Designing a minibinder against a bacterial DUF433 domain-containing protein

Target sequence: MTPVPTLDRITVTPTILGGKPCVRGMRLSVERVLAILAENPSWTDLQQDYPELEVEDVRQVLAFAAGLVAGRIRMPTASAA

Starting binder sequence: SLREELIEEAKELLELAEERGLDSEEMNERKAIMRAILKFLERSEDEAWVELQLDIRKEIAEAFREKVEEAIEEQEANS

The two are predicted to dock like this:
Amino acid sequence: MTPVPTLDRITVTPTILGGKPCVRGMRLSVERVLAILAENPSWTDLQQDYPELEVEDVRQVLAFAAGLVAGRIRMPTASAA
Amino acid sequence: SLREELIEEAKELLELAEERGLDSEEMNERKAIMRAILKFLERSEDEAWVELQLDIRKEIAEAFREKVEEAIEEQEANS
Repeated sequence: MTPVPTLDRITVTPTILGGKPCVRGMRLSVERVLAILAENPSWTDLQQDYPELEVEDVRQVLAFAAGLVAGRIRMPTASAA
Repeated sequence: SLREELIEEAKELLELAEERGLDSEEMNERKAIMRAILKFLERSEDEAWVELQLDIRKEIAEAFREKVEEAIEEQEANS
């Protein structure tokens, strides 16, 4: 599966969470990361619960979210399967 | 500060979208993203972590403003 063009850590795999955009093929969606950031707003707490996440992963999730809001990126939908 | 400005802007835009009844599927997805952004900015006590993210969160808020303004213009064209 091809990553989003300038965001190589954001992946879409049809068999993972119904094709939702996720971090590096993990079962961890962009949507879920945004919620995690809001619920764990310090880097230390985030690393404790999600030690595999890197700062660049978070930056790319936020860049992907910017594309979603701007309409440059469309969220895959289950109904489109 | 930029952080405080983004908090105020996010609140303003979310309130405006609610006041104008902007509730399309796409707009509701945008609102959800903005609410998550706002919650992070309001809750974080980790200044260095906030600082690393401010420019991209500003980009998100700018894009949201544009979409809210477009939706309002569409409403006015249809009224």

All structures and outcomes here came from computation, and none was measured in an experiment.

Trial 1. I33F+K39I+D46Y changed the starting design, the first reference. Binder Ile33 had packed against target Leu34, Leu68 and Val69, Lys39 against target Ala38, and Asp46 against target Ser42 while hydrogen-bonding to the Trp43 backbone. Incorporating these mutations was predicted to reduce affinity sharply. No reliable pose emerged, so crowding by the new rings was only a possible explanation.

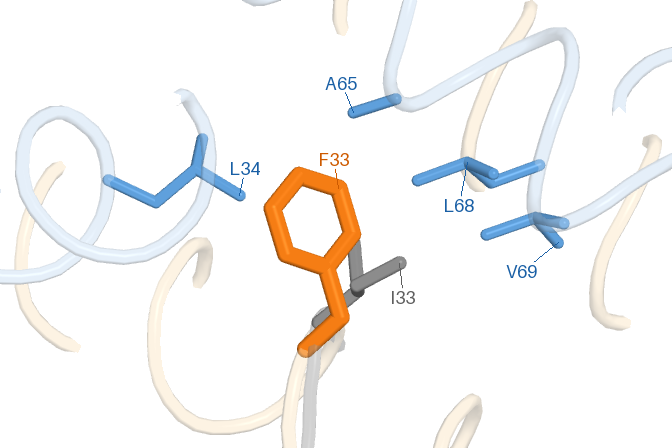
I33F laid onto the reference pose near target Leu34, Ala65, Leu68 and Val69, with the old side chain gray, the new one orange and target residues blue. Each close-up shows one of several predicted models, with close polar atoms joined by dashes; the text counts only contacts that most of the models share.

Trial 2. In Q53H+D55E+K67D, binder Gln53 had rested on target Leu62 and Lys67 on target Ala70, while Asp55 had no steady partner. The variant's predicted binding fell far short of the reference. The model could not place it with confidence, leaving the cause unresolved.

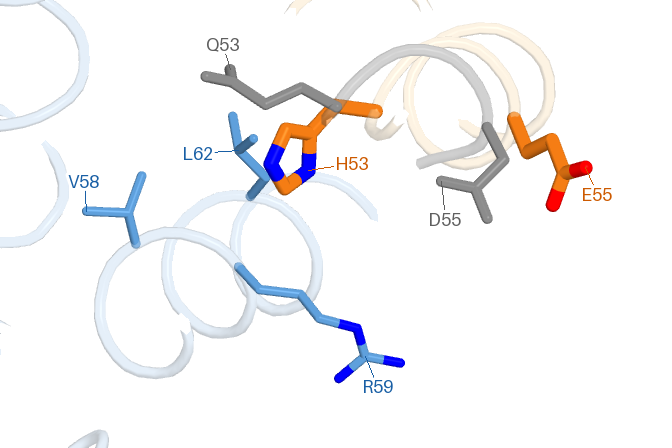
Q53H and D55E near target Val58, Arg59 and Leu62.

Trial 3. F40Y+S44D+I60S altered binder Phe40, which lay on target Leu37 and Pro41; Ser44, which touched Pro41 and hydrogen-bonded to its backbone; and Ile60, which met target Leu62, Ala65 and Ala66. When assessed, the binder was predicted to perform far below the reference. Its pose was uncertain, but each mutation added polarity against a nonpolar surface, plausibly making burial costlier.

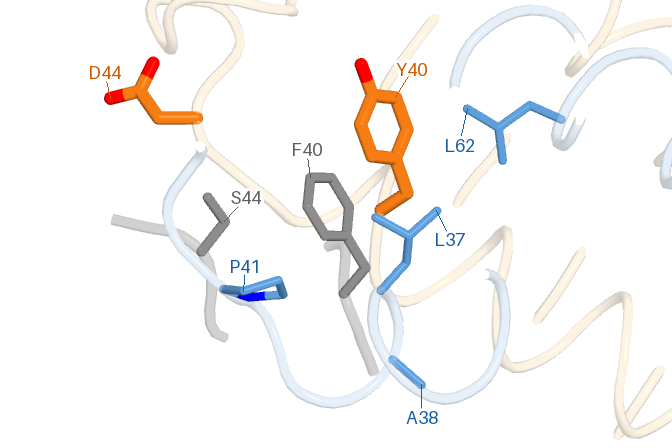
F40Y and S44D near target Leu37, Ala38, Pro41 and Leu62.

Trial 4. Before A36R+L52E+R57F, binder Ala36 touched target Leu34, Leu52 had no lasting contact, and Arg57 leaned on target Leu62. The mutations seemed to leave predicted affinity higher, and this variant became the reference. Arg36 stretched across target Leu34, Ala35 and Ala38, the Glu52 backbone hydrogen-bonded to target Arg59, and Phe57 packed on Leu62. Binder Trp49 traded target Val55 for Leu37, while Ile60 lost Leu62 and Ala65. Arginine's long hydrocarbon stem and a ring against leucine may have improved packing, though no mutation could be credited alone.

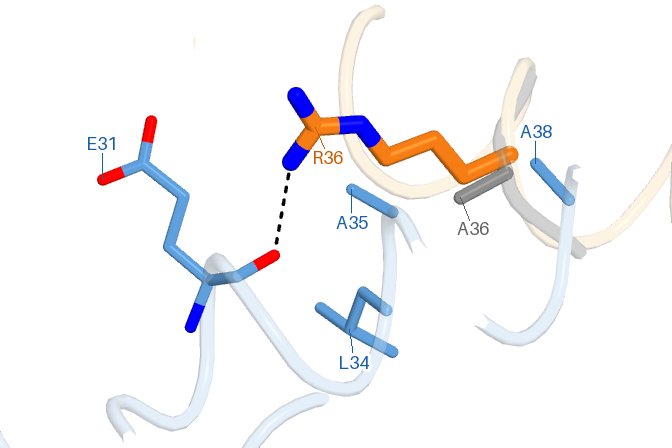
A36R near target Glu31, Leu34, Ala35 and Ala38.

Trial 5. W49V+E52R+D55P replaced binder Trp49, which covered target Leu37, Pro41, Ser42, Trp43 and Leu46; Glu52, whose backbone bonded to target Arg59; and Asp55, which grazed Arg59. So edited, the binder was expected to bind less strongly. Val49 only brushed Trp43, Arg52 brought positive charge close to Arg59, and Pro55 made no stable contact. Lost packing, repulsion and a proline within a helix could each have contributed.

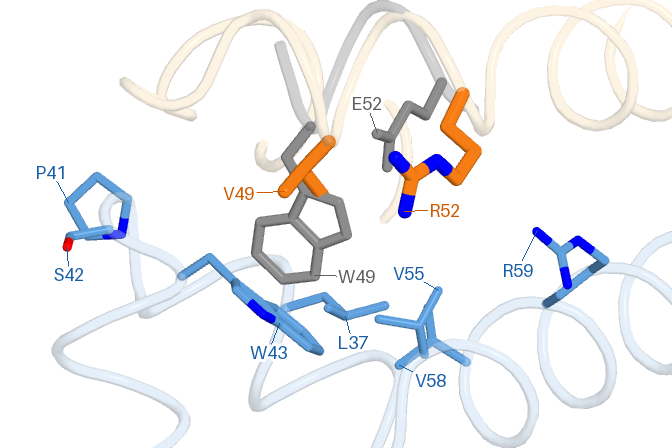
W49V and E52R near target Leu37, Pro41, Ser42, Trp43, Val55, Val58 and Arg59.

Trial 6. I56A shortened a binder side chain that rested on target Leu62. On this prediction, binding was essentially no different, and the reference stood. Ala56 still reached Leu62, while binder Trp49 regained target Val55 and Ile60 regained target Ala65. Neighbours apparently could compensate for the missing bulk.

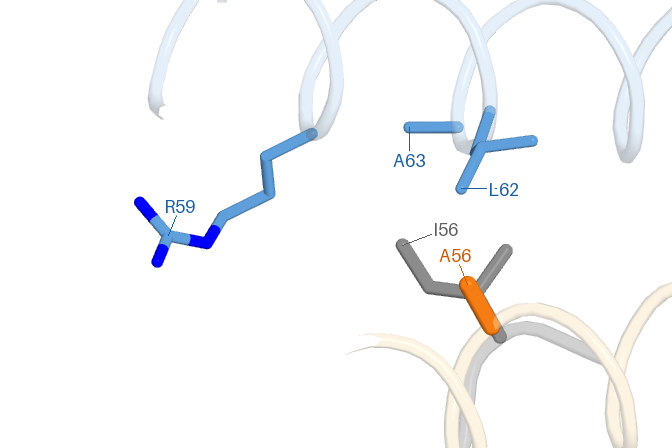
I56A near target Arg59, Leu62 and Ala63.

Trial 7. V50L changed a binder residue with no steady hold on the target. Incorporating it was predicted to boost affinity, and the variant became the reference. Leu50 made no steady contact either, but binder Lys39 and Arg43 formed salt bridges with target Glu39. The effect was presumably indirect: leucine suits a helix better than valine does and may have adjusted the binder's own packing.

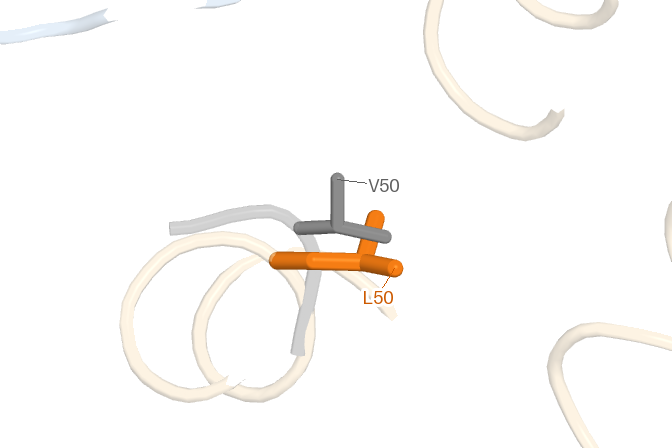
V50L, with no target residue near enough to be drawn.

Trial 8. R30K replaced binder Arg30, which packed on target Val69 and hydrogen-bonded to its backbone. The variant's predicted binding paralleled the reference, and it was not carried forward. Lys30 kept these interactions and also bonded to the target Leu68 backbone. Either long, positive side chain seemed able to serve the carbonyls at the end of this target helix.

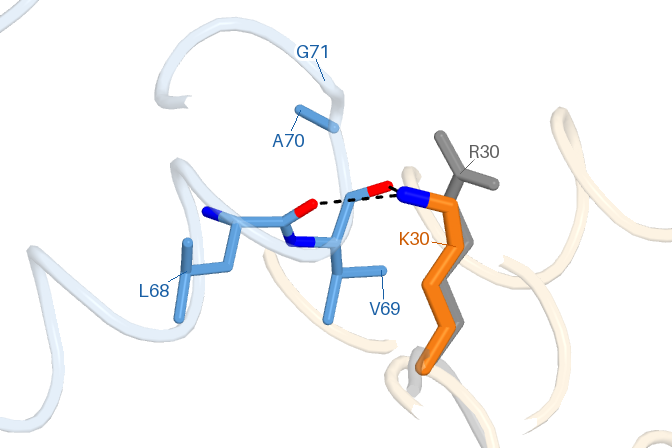
R30K near target Leu68, Val69, Ala70 and Gly71.

Trial 9. R36E+Q53G+F57A changed binder Arg36, spread over target Leu34, Ala35 and Ala38, along with Gln53 and Phe57, both against target Leu62. On assessment, the binder greatly underperformed the reference in predicted binding. Glu36 lost Ala35, Gly53 scarcely reached Leu62, and Ala57 lost contact. Binder Glu52 gained a salt bridge with target Arg59, but those to target Glu39 disappeared, as did Phe40's packing on target Leu37. Uncovering Leu62, loosening a helix with glycine and adding acid near an acidic surface were all plausible costs.

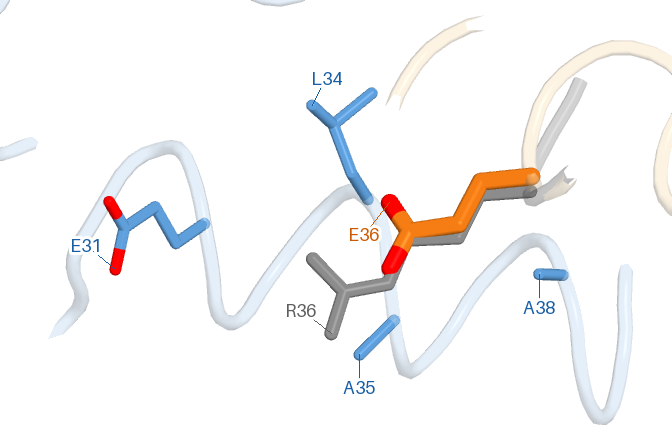
R36E near target Glu31, Leu34, Ala35 and Ala38.

Trial 10. R36V+F40D+S44A altered the binder side chains covering target Leu34, Ala35 and Ala38 (Arg36), Leu37 and Pro41 (Phe40), and Pro41 (Ser44). It appeared to leave predicted affinity much lower. Val36 retained only Ala38, Asp40 hardly touched Pro41, and Ala44 had no steady partner. The salt bridges to target Glu39 also vanished. Shorter side chains, one of them charged, probably left this nonpolar patch poorly covered.

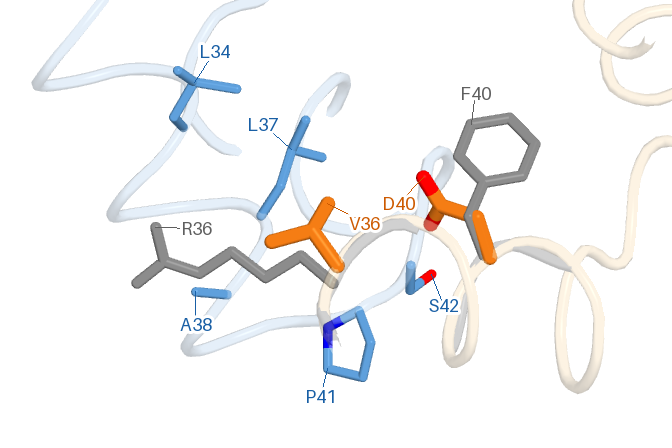
R36V and F40D, with the old binder laid onto the new pose, near target Leu34, Leu37, Ala38, Pro41 and Ser42.

Trial 11. F40H changed only the binder ring lying on target Leu37 and Pro41. With this mutation, the binder was expected to bind far less strongly. No trustworthy pose was found. Histidine is aromatic but smaller and more polar, which suggested that the site needed phenylalanine's broad hydrophobic face. Here the loss could be assigned to position 40 alone.

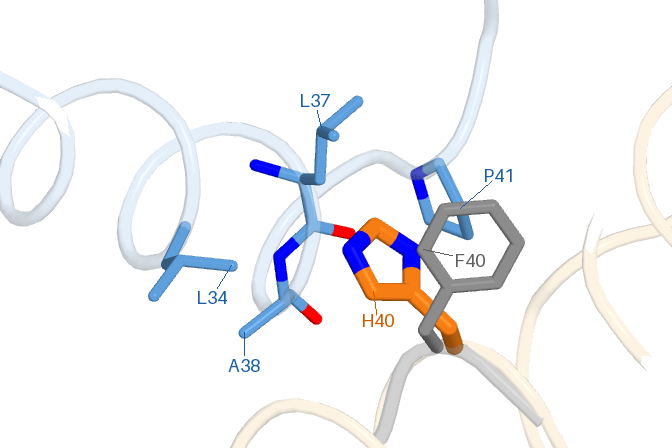
F40H laid onto the reference pose near target Leu34, Leu37, Ala38 and Pro41.

Trial 12. In E29K+F40L+I56A, binder Glu29 had skimmed target Leu68 and Met75, Phe40 had covered target Leu37 and Pro41, and Ile56 had met target Arg59 and Leu62. The prediction was for much weaker binding. Lys29 only grazed Met75, Leu40 kept phenylalanine's partners, and Ala56 kept only Leu62. Binder Trp49 lost target Ser42 and Val58, and Glu52 lost its bond to Arg59. Since I56A had been tolerated in an earlier reference, suspicion fell more on the other mutations.

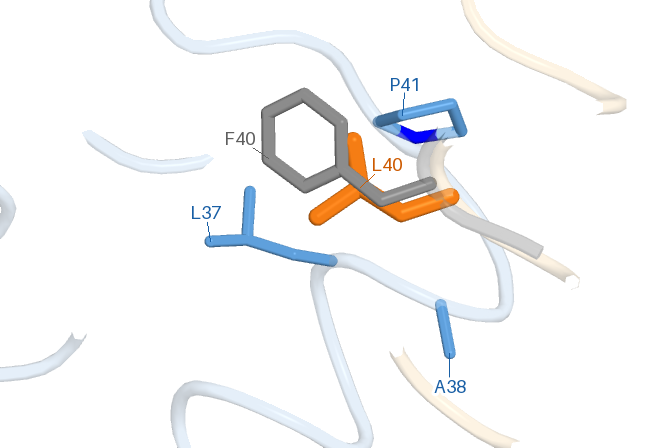
F40L near target Leu37, Ala38 and Pro41.

Trial 13. E52Q removed the charge from binder Glu52, whose backbone hydrogen-bonded to target Arg59. Incorporating it was predicted to leave affinity about unchanged, so Glu52 stayed. Gln52 made the same backbone bond, suggesting that negative charge here contributed little.

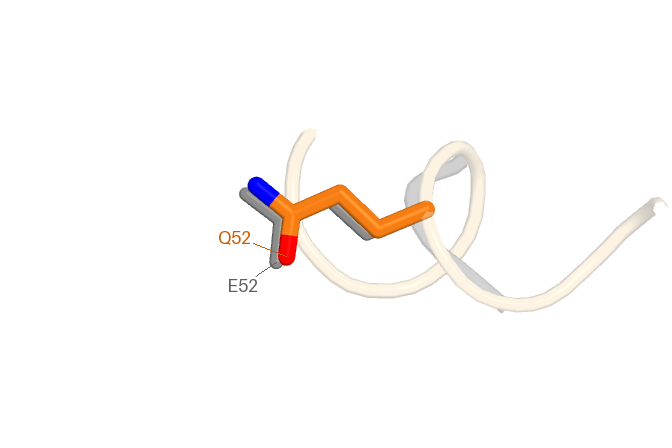
E52Q, with no target residue within drawing range.

Trial 14. E52F+E59L+K67S changed binder Glu52, bonded through its backbone to target Arg59; binder Glu59, which packed on target Ala66 and formed a salt bridge with Arg72; and binder Lys67, which lay on target Ala70. The variant's computed binding was far poorer than the reference's. Phe52 packed against target Val55, Arg59 and Leu62, but Leu59 lost contact and Ser67 merely brushed target Val69. Binder Asp55 also lost a salt bridge with Arg59. The added packing apparently could not repay the lost charge pairs and coverage.

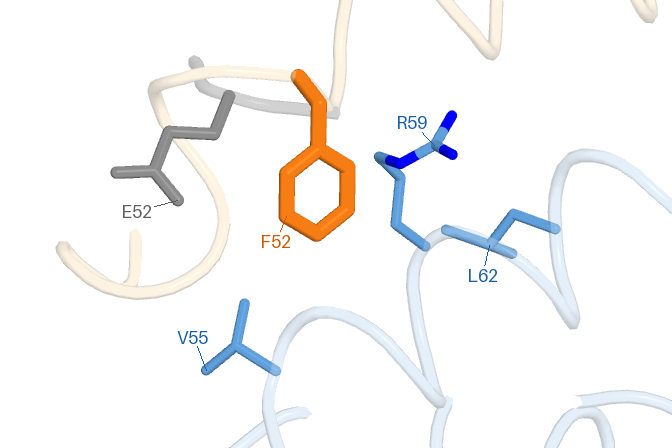
E52F near target Val55, Arg59 and Leu62.

Trial 15. Before R30I+F40Y+R43I, binder Arg30 hydrogen-bonded to the target Val69 backbone and Phe40 covered target Leu37 and Pro41. Binder Arg43 touched Pro41, bonded to the target Ala38 backbone and paired with Glu39. Once assessed, the binder ranked far below the reference in predicted binding. Ile30 still packed on Val69 and Ile43 on Ala38, Glu39 and Pro41, but the arginines' polar interactions were gone, and Tyr40 kept only Leu37. Hydrocarbon side chains probably made poor substitutes for hydrogen-bond donors, and tyrosine's hydroxyl may have disturbed the fit.

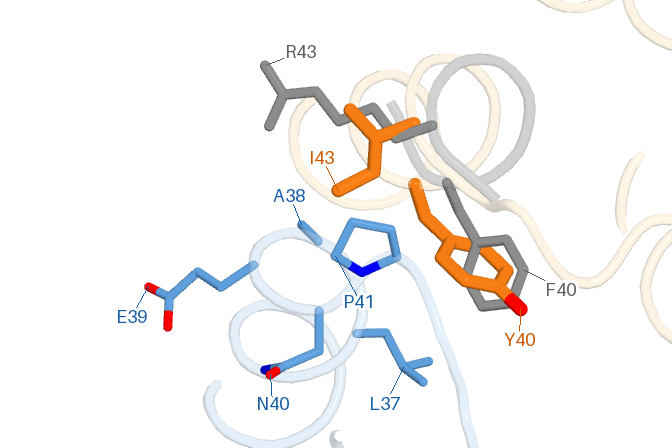
R43I and F40Y near target Leu37, Ala38, Glu39, Asn40 and Pro41.

Trial 16. E29L+E52P+I60M replaced binder Glu29, at the fringe of target Leu68 and Met75; Glu52, with its backbone bond to target Arg59; and Ile60, on target Ala66. The mutations seemed to leave predicted affinity where it was, and none was kept. Leu29 packed on Leu68 and Met75, and Met60 spanned target Leu62, Ala65 and Ala66. However, binder Pro52, Asp55 and Ile56 all lost hold of Arg59. Gains and losses may have cancelled.

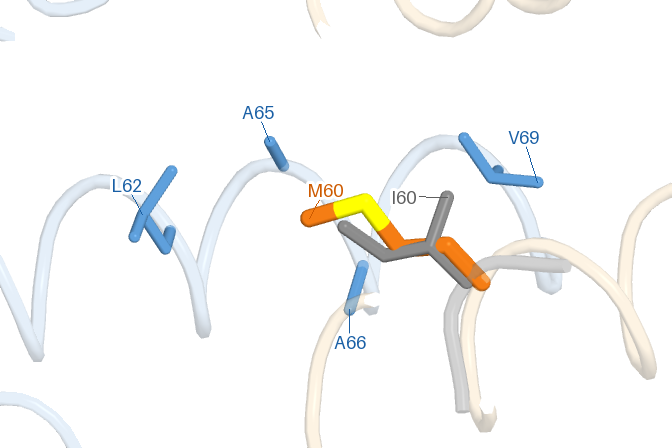
I60M near target Leu62, Ala65, Ala66 and Val69.

Trial 17. I33R+F40N+R43M changed binder Ile33, against target Leu68 and Val69; Phe40, against target Leu37 and Pro41; and Arg43, which engaged target Ala38, Glu39 and Pro41. Edited this way, the binder was expected to bind much more weakly. The model gave no dependable pose. A likely reason was mismatched chemistry, with polar groups offered to nonpolar patches and no charge at position 43 to meet Glu39.

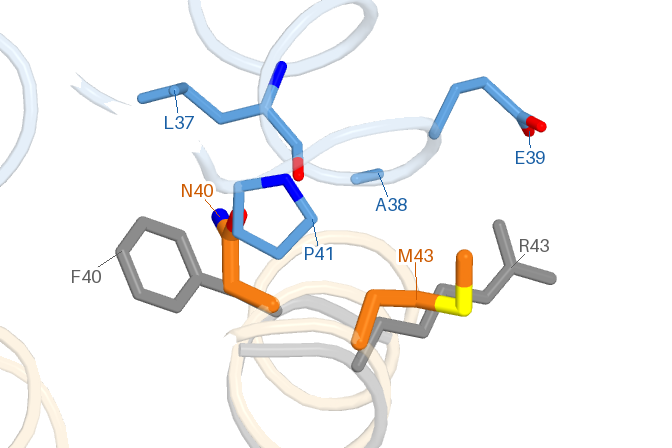
F40N and R43M laid onto the reference pose near target Leu37, Ala38, Glu39 and Pro41.

Trial 18. In F40L+D55I+K67R, binder Phe40 had lain on target Leu37 and Pro41, Asp55 had paired with target Arg59, and Lys67 had packed on target Ala70. On this prediction, binding became weaker. Leu40 retained Leu37 and Pro41, Ile55 lost the salt bridge, and Arg67 hydrogen-bonded to the Ala70 backbone. As in trial 12, binder Trp49 lost target Ser42 and Val58, and Glu52 its bond to Arg59. That repetition hinted that leucine at position 40 seated the binder differently.

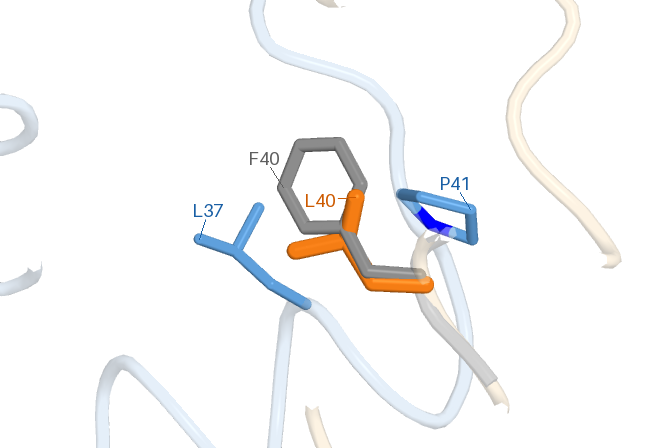
F40L near target Leu37 and Pro41.

The best design overall came from trial 7 and carried A36R+V50L+L52E+R57F. It was predicted to bind far better than the start, with a confidently modelled interface.

Final binder sequence: SLREELIEEAKELLELAEERGLDSEEMNERKAIMRRILKFLERSEDEAWLEEQLDIFKEIAEAFREKVEEAIEEQEANS

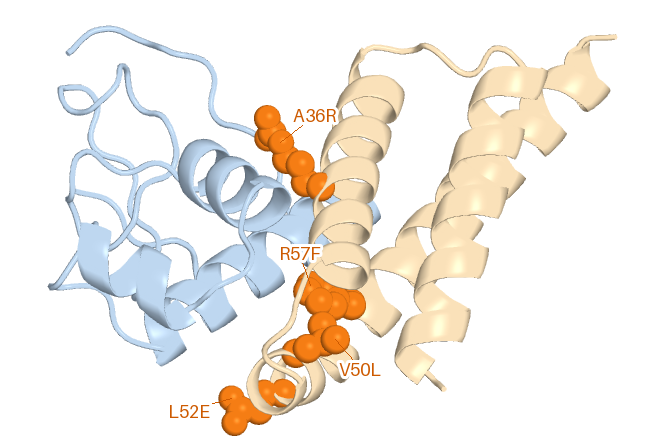
The whole final complex, with the target pale blue, the binder pale orange and side chains that differ from the start as orange spheres.

The predictions favored broad nonpolar packing bordered by polar interactions. The clearest preference was for binder Phe40 on target Leu37 and Pro41: every variant replacing it fared worse, although only histidine was tested alone. The favored design also had a large ring, Trp49, over target Leu37, Ser42, Trp43 and Val58, and a long side chain, Arg36, over Leu34, Ala35 and Ala38. Binder Gln53, Ile56 and Phe57 covered target Leu62, while binder Ile33, Ile60, Ala63, Phe64 and Lys67 lined the target stretch from Ala66 to Ala70. Leucine was preferred to valine at binder position 50, without steady target contact.

Around this packing, the predictions favored positive binder Lys39 and Arg43 facing target Glu39, acidic binder Asp55 and Glu59 facing target Arg59 and Arg72 respectively, and arginine or lysine at position 30 bonding to the target Val69 backbone. Glutamine at binder position 52 and alanine at 56 were tolerated. Mostly on the evidence of combined mutations, the predictions argued against shrinking the large aromatic residues, putting polar groups on nonpolar patches, placing positive charge beside target Arg59, and trading salt bridges for hydrocarbon.